The target was a HotDog ACOT-type domain-containing protein from Aerococcus.

Target sequence, possibly a single domain: MKKEAIVMKHCKETRVVQTHRIMPQETNSFGNMFGGQLLSLVDNSASVSASRMSRTVVMTAAMDKMNFLAPLPENDSVCVESFVSGVGKKSCEVFVKVLGEHLATGERYIAATSFMTFVAITDDPDFRMPEIVADSEEEAMICSGYDQRRQERLSQRQADQALHEKLTKQVFWLDEDYYKSGN

Starting nanobody binder, numbered sequentially along the chain: QVQLQESGGGLVQAGGSLRLSCTTSGFTIKYVAMSWFRQAPGEEREFVGAIIGLDGITDYADSVKGRFTISRDNAKNTFYLQMNSLKTEDTAVYYCAASPNLSRYRSGELVYWGQGTQVTVSS

Modelled complex:
């Protein structure tokens, strides 16, 4: 038997690490990082992981729930780590882990986690994402859950479709009958 | 560089035993699905069995269940097939394979293959 022409990448080839000092402009009135700022860092890191996997332009297709596990106060740093955790034909899933560090003590904590889905943008009809393989127990654990997470995403998308089809494009400030009931 | 190399094949009489080895490099075997396949002359490649992921769950083809045992030595990055109660119909080239996808290891698609080792069972 001969080697097959399979493209495989290791999770570490897609790994992004981005360390960010938490600035006052990025905090809410309680001195903790604003959720929107954190989401921007997460999306940025994850999109680089996805680009390293596909070597194409990528588009964010979905963000699963983000689990906010601890606040990120101004005097801490935030480190966003991401790697590709699963693949479809033209899509990949990226796991994101957000670590905080108390800079005075060096104590680290997990502040948030999320999974994001990206789609490769390409004109190549034969394009297929490489396969992904883990190099550590944590990577292997995360990758092993991909099929279940994908099935849950597909099921949720199908459930949401009926809602989305019923939403109106009317705007209450422009359409006189937005609040009217017919008789 | 991903590499797989089988060894331990040979000639054995029916009812006998053989142990095949697969040495690997370029990946960590406990994080993938490691499989054995076999191909007899003029036939399609047939799944024999696998050991999968961190938990080391095994899966066997019905034709070999109870006679063949799959194991691995993660420290040596080495994967084994113990074949007992061999039959003439077990004669084939045996291949080790590595699948990064832990769910799609039976098909023989999207895997890395070894070079193969001949097993011949005489009556």
């Amino acid at each position: 038997m001969k080697k097959e022409a399979i493209v495989m990448k290791h999770c570490k080839e897609t790994r992004v690490v981005q360390t960010h000092r938490i600035m006052p402009q990025e905090t809410n009135s309680f001195g903790n990082m604003f959720g929107g700022q954190l989401l921007s860092l997460v999306d940025n890191s994850a999109s680089v992981s996805a680009s390293r996997m596909s070597r194409t332009v990528v588009m964010t297709a979905a963000m699963d729930k983000m689990n906010f596990l601890a606040p990120l106060p101004e005097n801490d740093s935030v480190c966003v780590e991401s790697f590709v955790s699963g693949v479809g034909k033209k899509s990949c899933e990226v796991f994101v882990k957000v670590l905080g560090e108390h800079l005075a003590t060096g104590e680290r904590y997990i502040a948030a986690t999320s999974f994001m889905t990206f789609v490769a943008i390409t004109d190549d009809p034969d394009f297929r994402m490489p396969e992904i393989v883990a190099d550590s127990e944590e990577e292997a654990m995360i990758c092993s859950g991909y099929d279940q997470r994908r099935q849950e995403r597909l099921s949720q998308r199908q459930a949401d479709q009926a809602l989305h089809e019923k939403l109106t494009k009317q705007v209450f400030w422009l359409d006189e009958d937005y609040y009217k009931s017919g008789n | 560089q991903v590499q797989l190399q089988e060894s331990g094949g040979g000639l054995v009489q029916a009812g006998g035993s053989l142990r095949l080895s697969c040495t690997t490099s370029g990946f960590t075997i406990k994080y993938v699905a490691m499989s054995w396949f076999r191909q007899a002359p003029g036939e399609e490649r047939e799944f024999v069995g696998a050991i999968i992921g961190l938990d080391g769950i095994t899966d066997y083809a019905d034709s070999v269940k109870g006679r063949f045992t799959i194991s691995r030595d993660n420290a040596k990055n080495t994967f084994y097939l113990q074949m007992n109660s061999l039959k003439t119909e077990d004669t084939a080239v045996y291949y080790c394979a590595a699948s990064p996808n832990l769910s799609r290891y039976r098909s023989g698609e999207l895997v890395y293959w070894g070079q193969g080792t001949q097993v011949t069972v005489s009556s």

Every structure and every effect on binding described here was computed rather than measured.

## Round 1: Y31F

Y31F, in the binder's CDR1, left the predicted interaction essentially undisturbed. Both rings lay against target residues A134, D135, S136, E137 and A140, which suggested that the tyrosine hydroxyl added little at this stage. The starting design remained the incumbent, the best design so far.

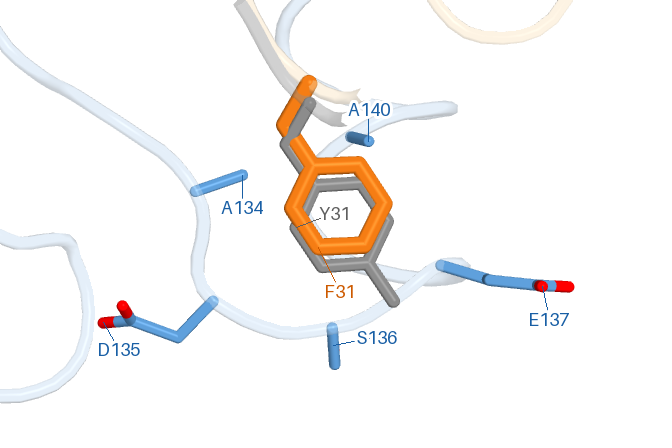
Y31F beside target residues A134 to E137 and A140, with the old side chain in gray, the new one in orange and the target in blue. The close-ups each come from a single predicted structure, whose polar contacts are dashed; only those that persist from model to model count as bonds in the text.

## Round 2: G26N

With G26N in CDR1, the binder was predicted to bind much like the incumbent. Glycine had made a backbone hydrogen bond to target H10, whereas asparagine only grazed that residue, and binder P100 lost its contact with target M8. The contacts did not explain why these losses went unpenalized. G26 stayed.

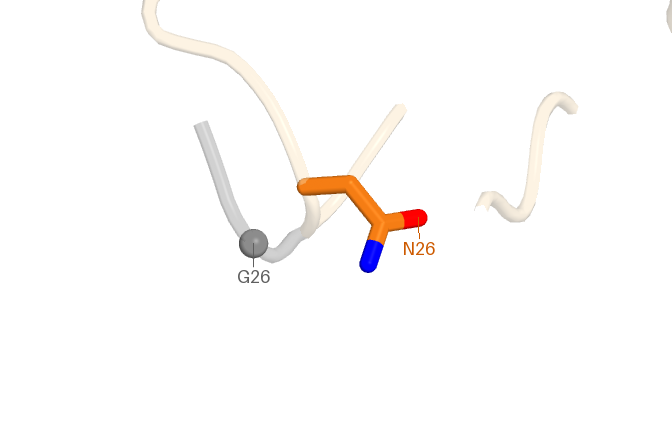
Close-up of the G26N replacement.

## Round 3: L54F

The L54F variant, altered in CDR2, was expected to bind worse. Leucine had rested against target E137 and A140, but with phenylalanine no reliable bound arrangement emerged. A larger, rigid ring may have fitted poorly against this helix, and leucine was retained.

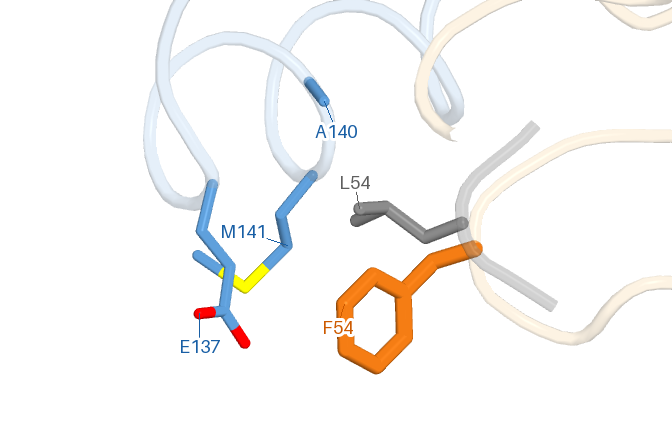
L54F with target E137, A140 and M141.

## Round 4: S103E

S103E, in CDR3, made for a worse predicted binder and was discarded. Serine had formed a hydrogen bond with target D147, while the glutamate could not be placed with confidence. Repulsion between two neighboring carboxylates was a plausible cause.

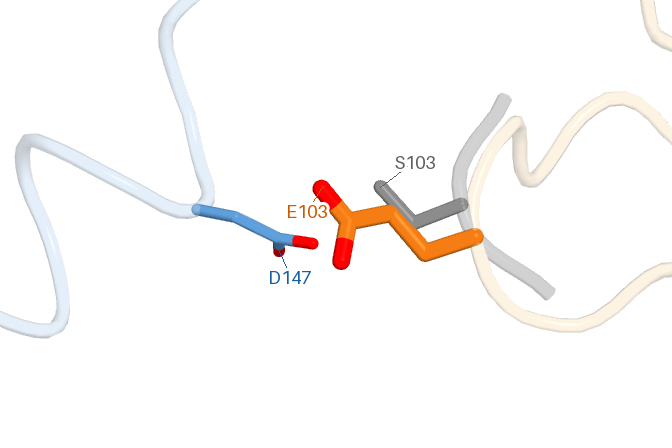
S103E beside target D147.

## Round 5: V32A

Against the incumbent, V32A in CDR1 was predicted to give a poorer binder. Valine had only brushed target V133, and the variant's bound geometry was uncertain. So slight a contact hardly explained the decline, although valine may have helped support the loop. It was kept.

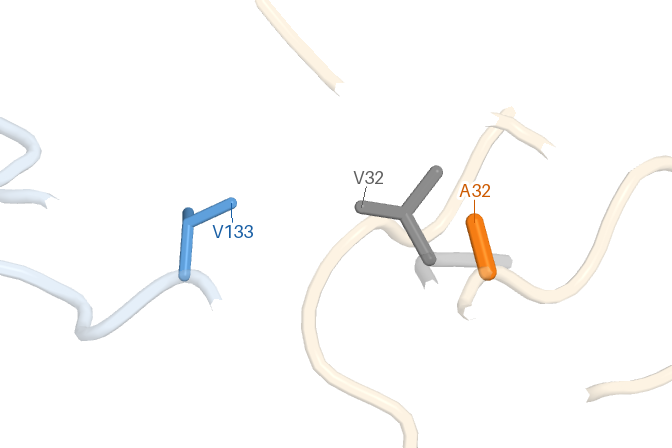
V32A near target V133.

## Round 6: V111A

V111A, in CDR3, left the computed hold on the target about as it was. Valine had made only glancing contact with target I6, so trimming it presumably sacrificed little. The alanine variant lacked a dependable bound model, however, which made that reading tentative. The incumbent stood.

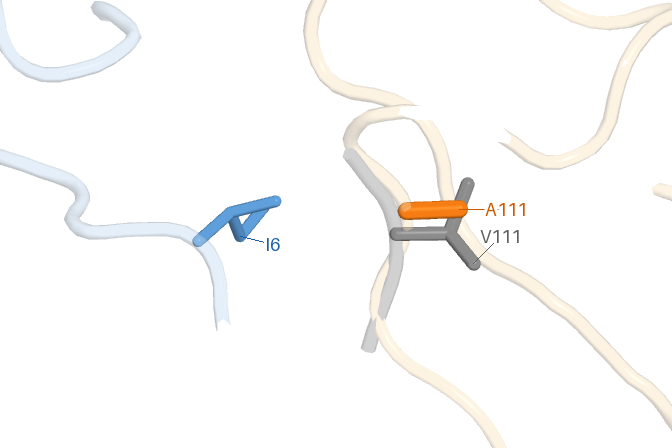
V111A near target I6.

## Round 7: P100Y

The CDR3 replacement P100Y undermined the modelled interaction and was dropped. Proline had nestled against M8, E131 and V133 on the target's strands, whereas tyrosine found no well-defined position. Proline offers a compact nonpolar surface and restrains the backbone, and losing either property could have mattered.

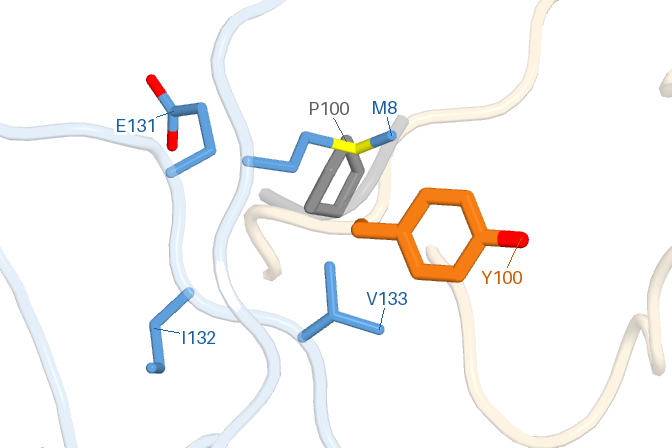
P100Y with target M8, E131, I132 and V133.

## Round 8: K30R

With K30R in CDR1, the binder was predicted to bind more tightly. Lysine had scarcely reached target E137, but arginine formed a salt bridge with it. Since both side chains are positive, the gain probably came from geometry: the guanidinium group extends farther and offers several hydrogen-bond donors to a carboxylate. This variant became the incumbent.

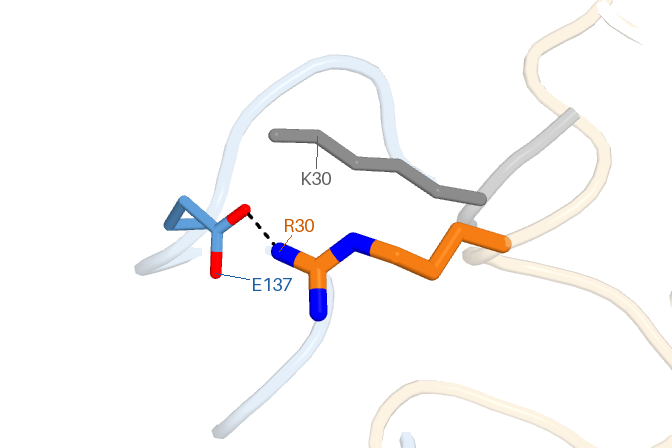
K30R beside target E137.

## Round 9: L102I

The L102I variant, altered in CDR3, was expected to bind better. Isoleucine sat against target S144 just as leucine had, and the new contacts appeared on either side of it. Binder N101 gained a hydrogen bond to target D147, and binder S103 now packed against that same aspartate. Branching closer to the backbone may have settled the loop in a shape that suited the target helix. L102I was carried forward with K30R.

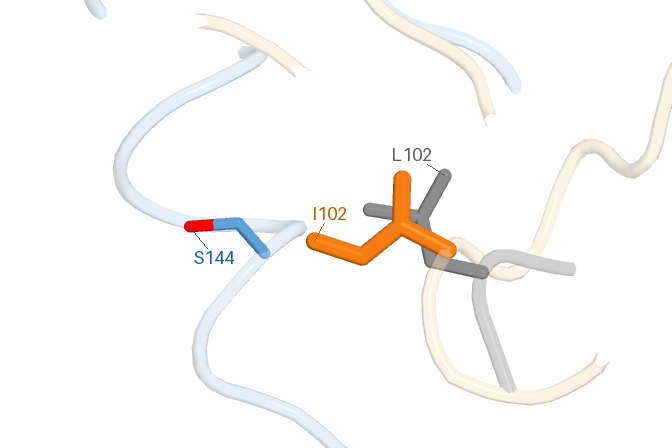
L102I beside target S144.

## Round 10: I102S

At the same position, I102S made for a worse binder in the calculations. Isoleucine's packing against target S144 disappeared, and serine kept no stable contact of its own. Although two serines can in principle share a hydrogen bond, this site seemed to prefer nonpolar bulk. I102 remained.

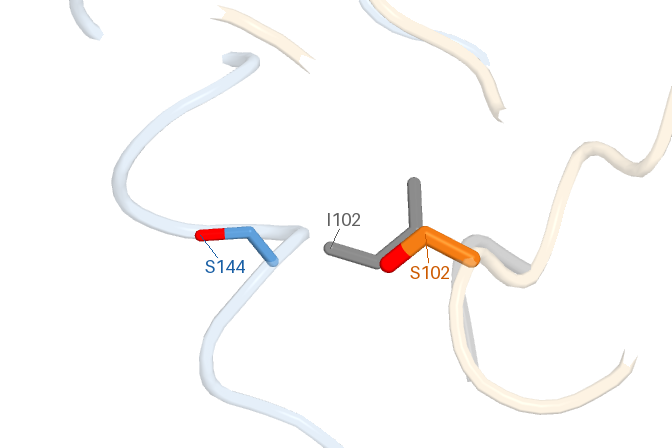
I102S with target S144.

## Round 11: L110Y

L110Y, in CDR3, was predicted to leave the binder poorer than the incumbent and was set aside. Leucine and tyrosine both leaned on target R128, so the contacts offered no clear explanation. An aromatic ring can pair favorably with arginine, but proximity brought no net benefit here.

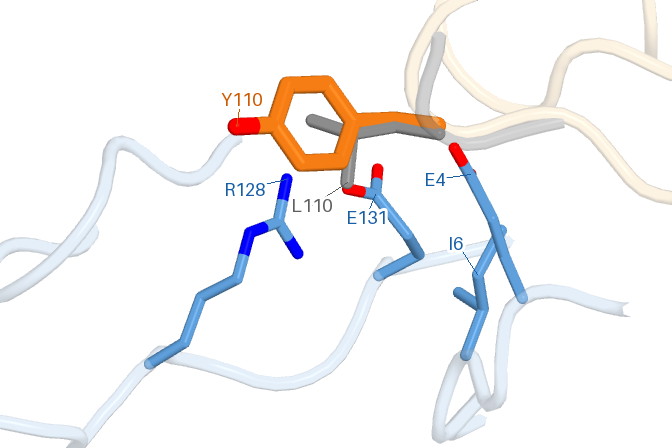
L110Y with target E4, I6, R128 and E131.

## Round 12: G26S

G26S, in CDR1, tightened the predicted hold on the target. The backbone hydrogen bond to target H10 persisted, while binder L110 lost its packing against target R128, so no added contact accounted for the gain. Serine is less flexible than glycine and may have steadied the loop while remaining small enough to preserve the bond, which asparagine had lost. G26S joined K30R and L102I in the incumbent.

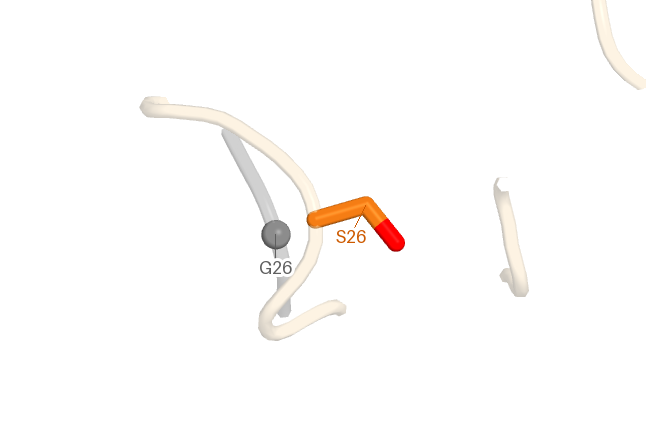
Close-up of the G26S replacement.

## Round 13: I102G

I102G, in CDR3, weakened the computed interaction and was not adopted. Glycine had no side chain to lay against target S144 and made no lasting contact. Binder S103 also came away from target D147, and binder L54 from target E137 and M141. Together with the serine result, this suggested that bulk at position 102 helped seat the binder along the helical surface.

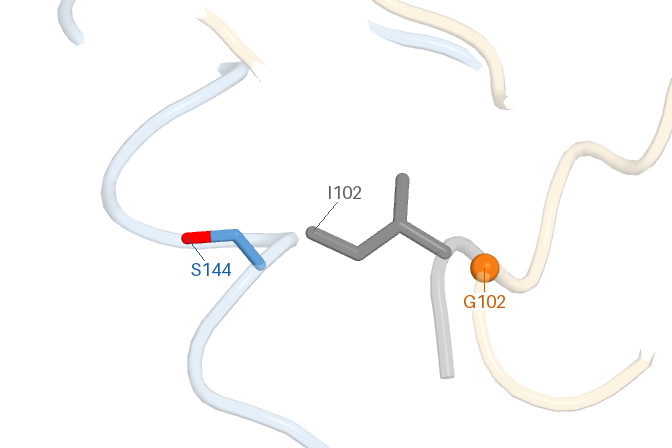
I102G near target S144.

## Round 14: S103H

With S103H in CDR3, the binder was predicted to bind more loosely. Histidine preserved serine's packing against target D147 and even added a hydrogen bond to the backbone of target S144, so the contacts did not account for the decline. Since glutamate had also fared worse, larger side chains may have been hard to accommodate here. Serine stayed.

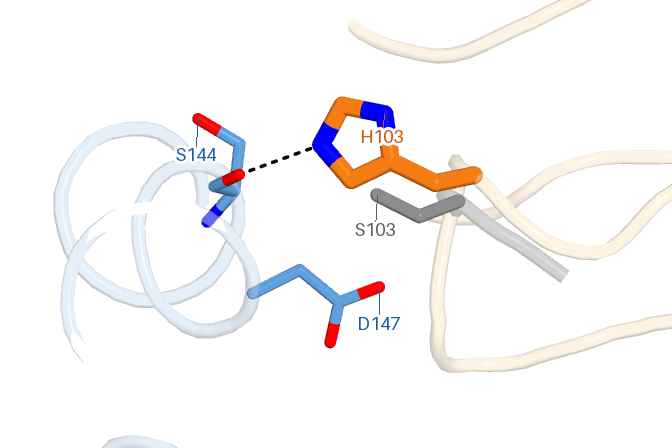
S103H with target S144 and D147.

## Round 15: S26L

The S26L variant, altered in CDR1, was expected to bind worse. The backbone hydrogen bond to target H10 vanished, and leucine merely skimmed target M8 and H10. Binder V2 also lost contact with target M8, and binder L54 with target E137. Both larger residues tried here had given up the bond, but asparagine had been tolerated in an earlier design, so the wider disturbance may have contributed to leucine's penalty. S26 was retained.

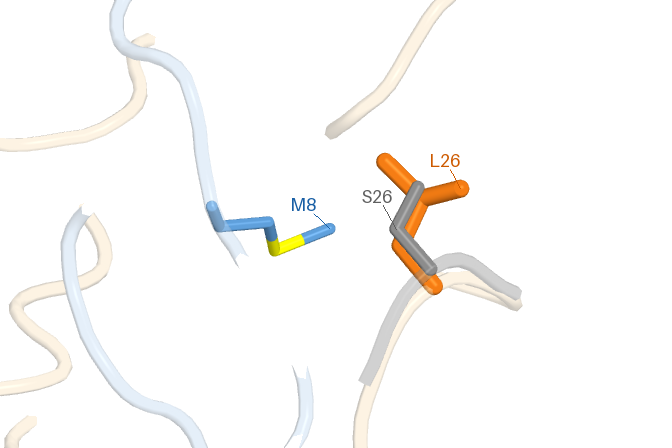
S26L near target M8.

## Round 16: Y31W

Y31W, in CDR1, made for a far worse predicted binder and was rejected. Tryptophan still covered target A134 to E137 and A140, but it formed a hydrogen bond with the backbone of D135, whereas the incumbent's tyrosine had bonded to the backbone of E137. Binder R30 lost its salt bridge with target E137, and binder P100 its packing against target E131. Given the earlier tolerance of phenylalanine, the likeliest inference was that the larger indole displaced neighboring interactions.

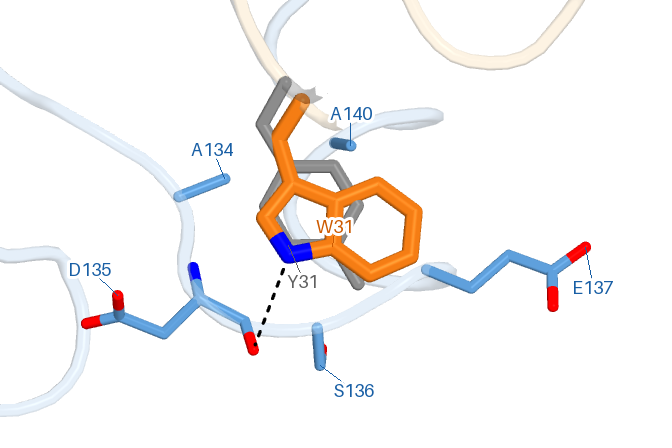
Y31W with target A134, D135, S136, E137 and A140.

## Round 17: R104Y

Against the incumbent, R104Y in CDR3 was predicted to give a poorer binder. Arginine had formed a salt bridge with target D147, while the neutral tyrosine made no persistent contact with the target. Loss of the charge pair was the probable cause, and R104 was kept.

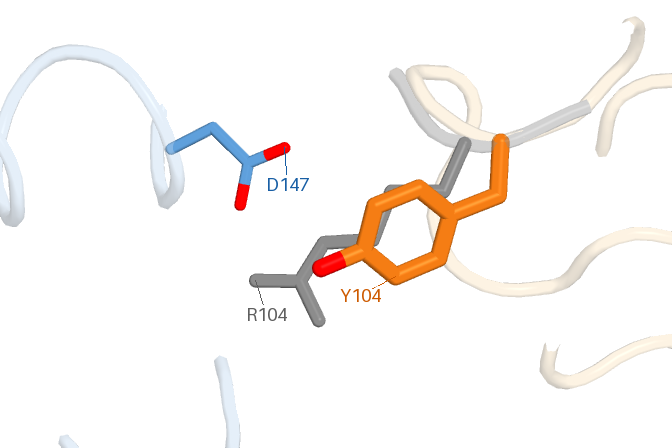
R104Y near target D147.

## What the predictions favored

The best design overall carried G26S, K30R and L102I. It was predicted to bind far better than the starting nanobody, and its interface was modelled with confidence.

Final sequence: QVQLQESGGGLVQAGGSLRLSCTTSSFTIRYVAMSWFRQAPGEEREFVGAIIGLDGITDYADSVKGRFTISRDNAKNTFYLQMNSLKTEDTAVYYCAASPNISRYRSGELVYWGQGTQVTVSS

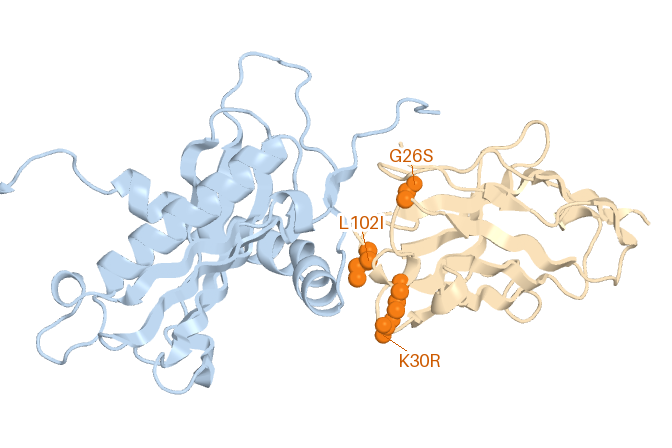
The final complex, with the target in pale blue, the binder in pale orange and the side chains changed by G26S, K30R and L102I as orange spheres.

The predictions favored a binder that met each of two acidic target residues with an arginine and surrounded the pair with close packing. At target E137, binder R30 supplied the salt bridge, supported by a single aromatic ring at position 31 and leucine at 54. At target D147, binder R104 supplied the charge, N101 a hydrogen bond and the small S103 a close contact, while the branched, nonpolar I102 rested on target S144.

Along the target's strands, the preference was for serine at binder position 26, which preserved the backbone bond to target H10, and proline at 100, against target E131 and V133. Binder V2, F27 and Y112 gathered around target M8, and Y112 also bonded to the backbone of target I6, although these three positions were never varied.

The predictions disfavored larger rings at binder position 31 above all, as well as the rings introduced at 54, 100, 103, 104 and 110. They also argued against leucine at 26, an acid facing target D147, and trimming binder V32 or I102. The replacements that improved predicted binding were all conservative changes of reach, branching or flexibility.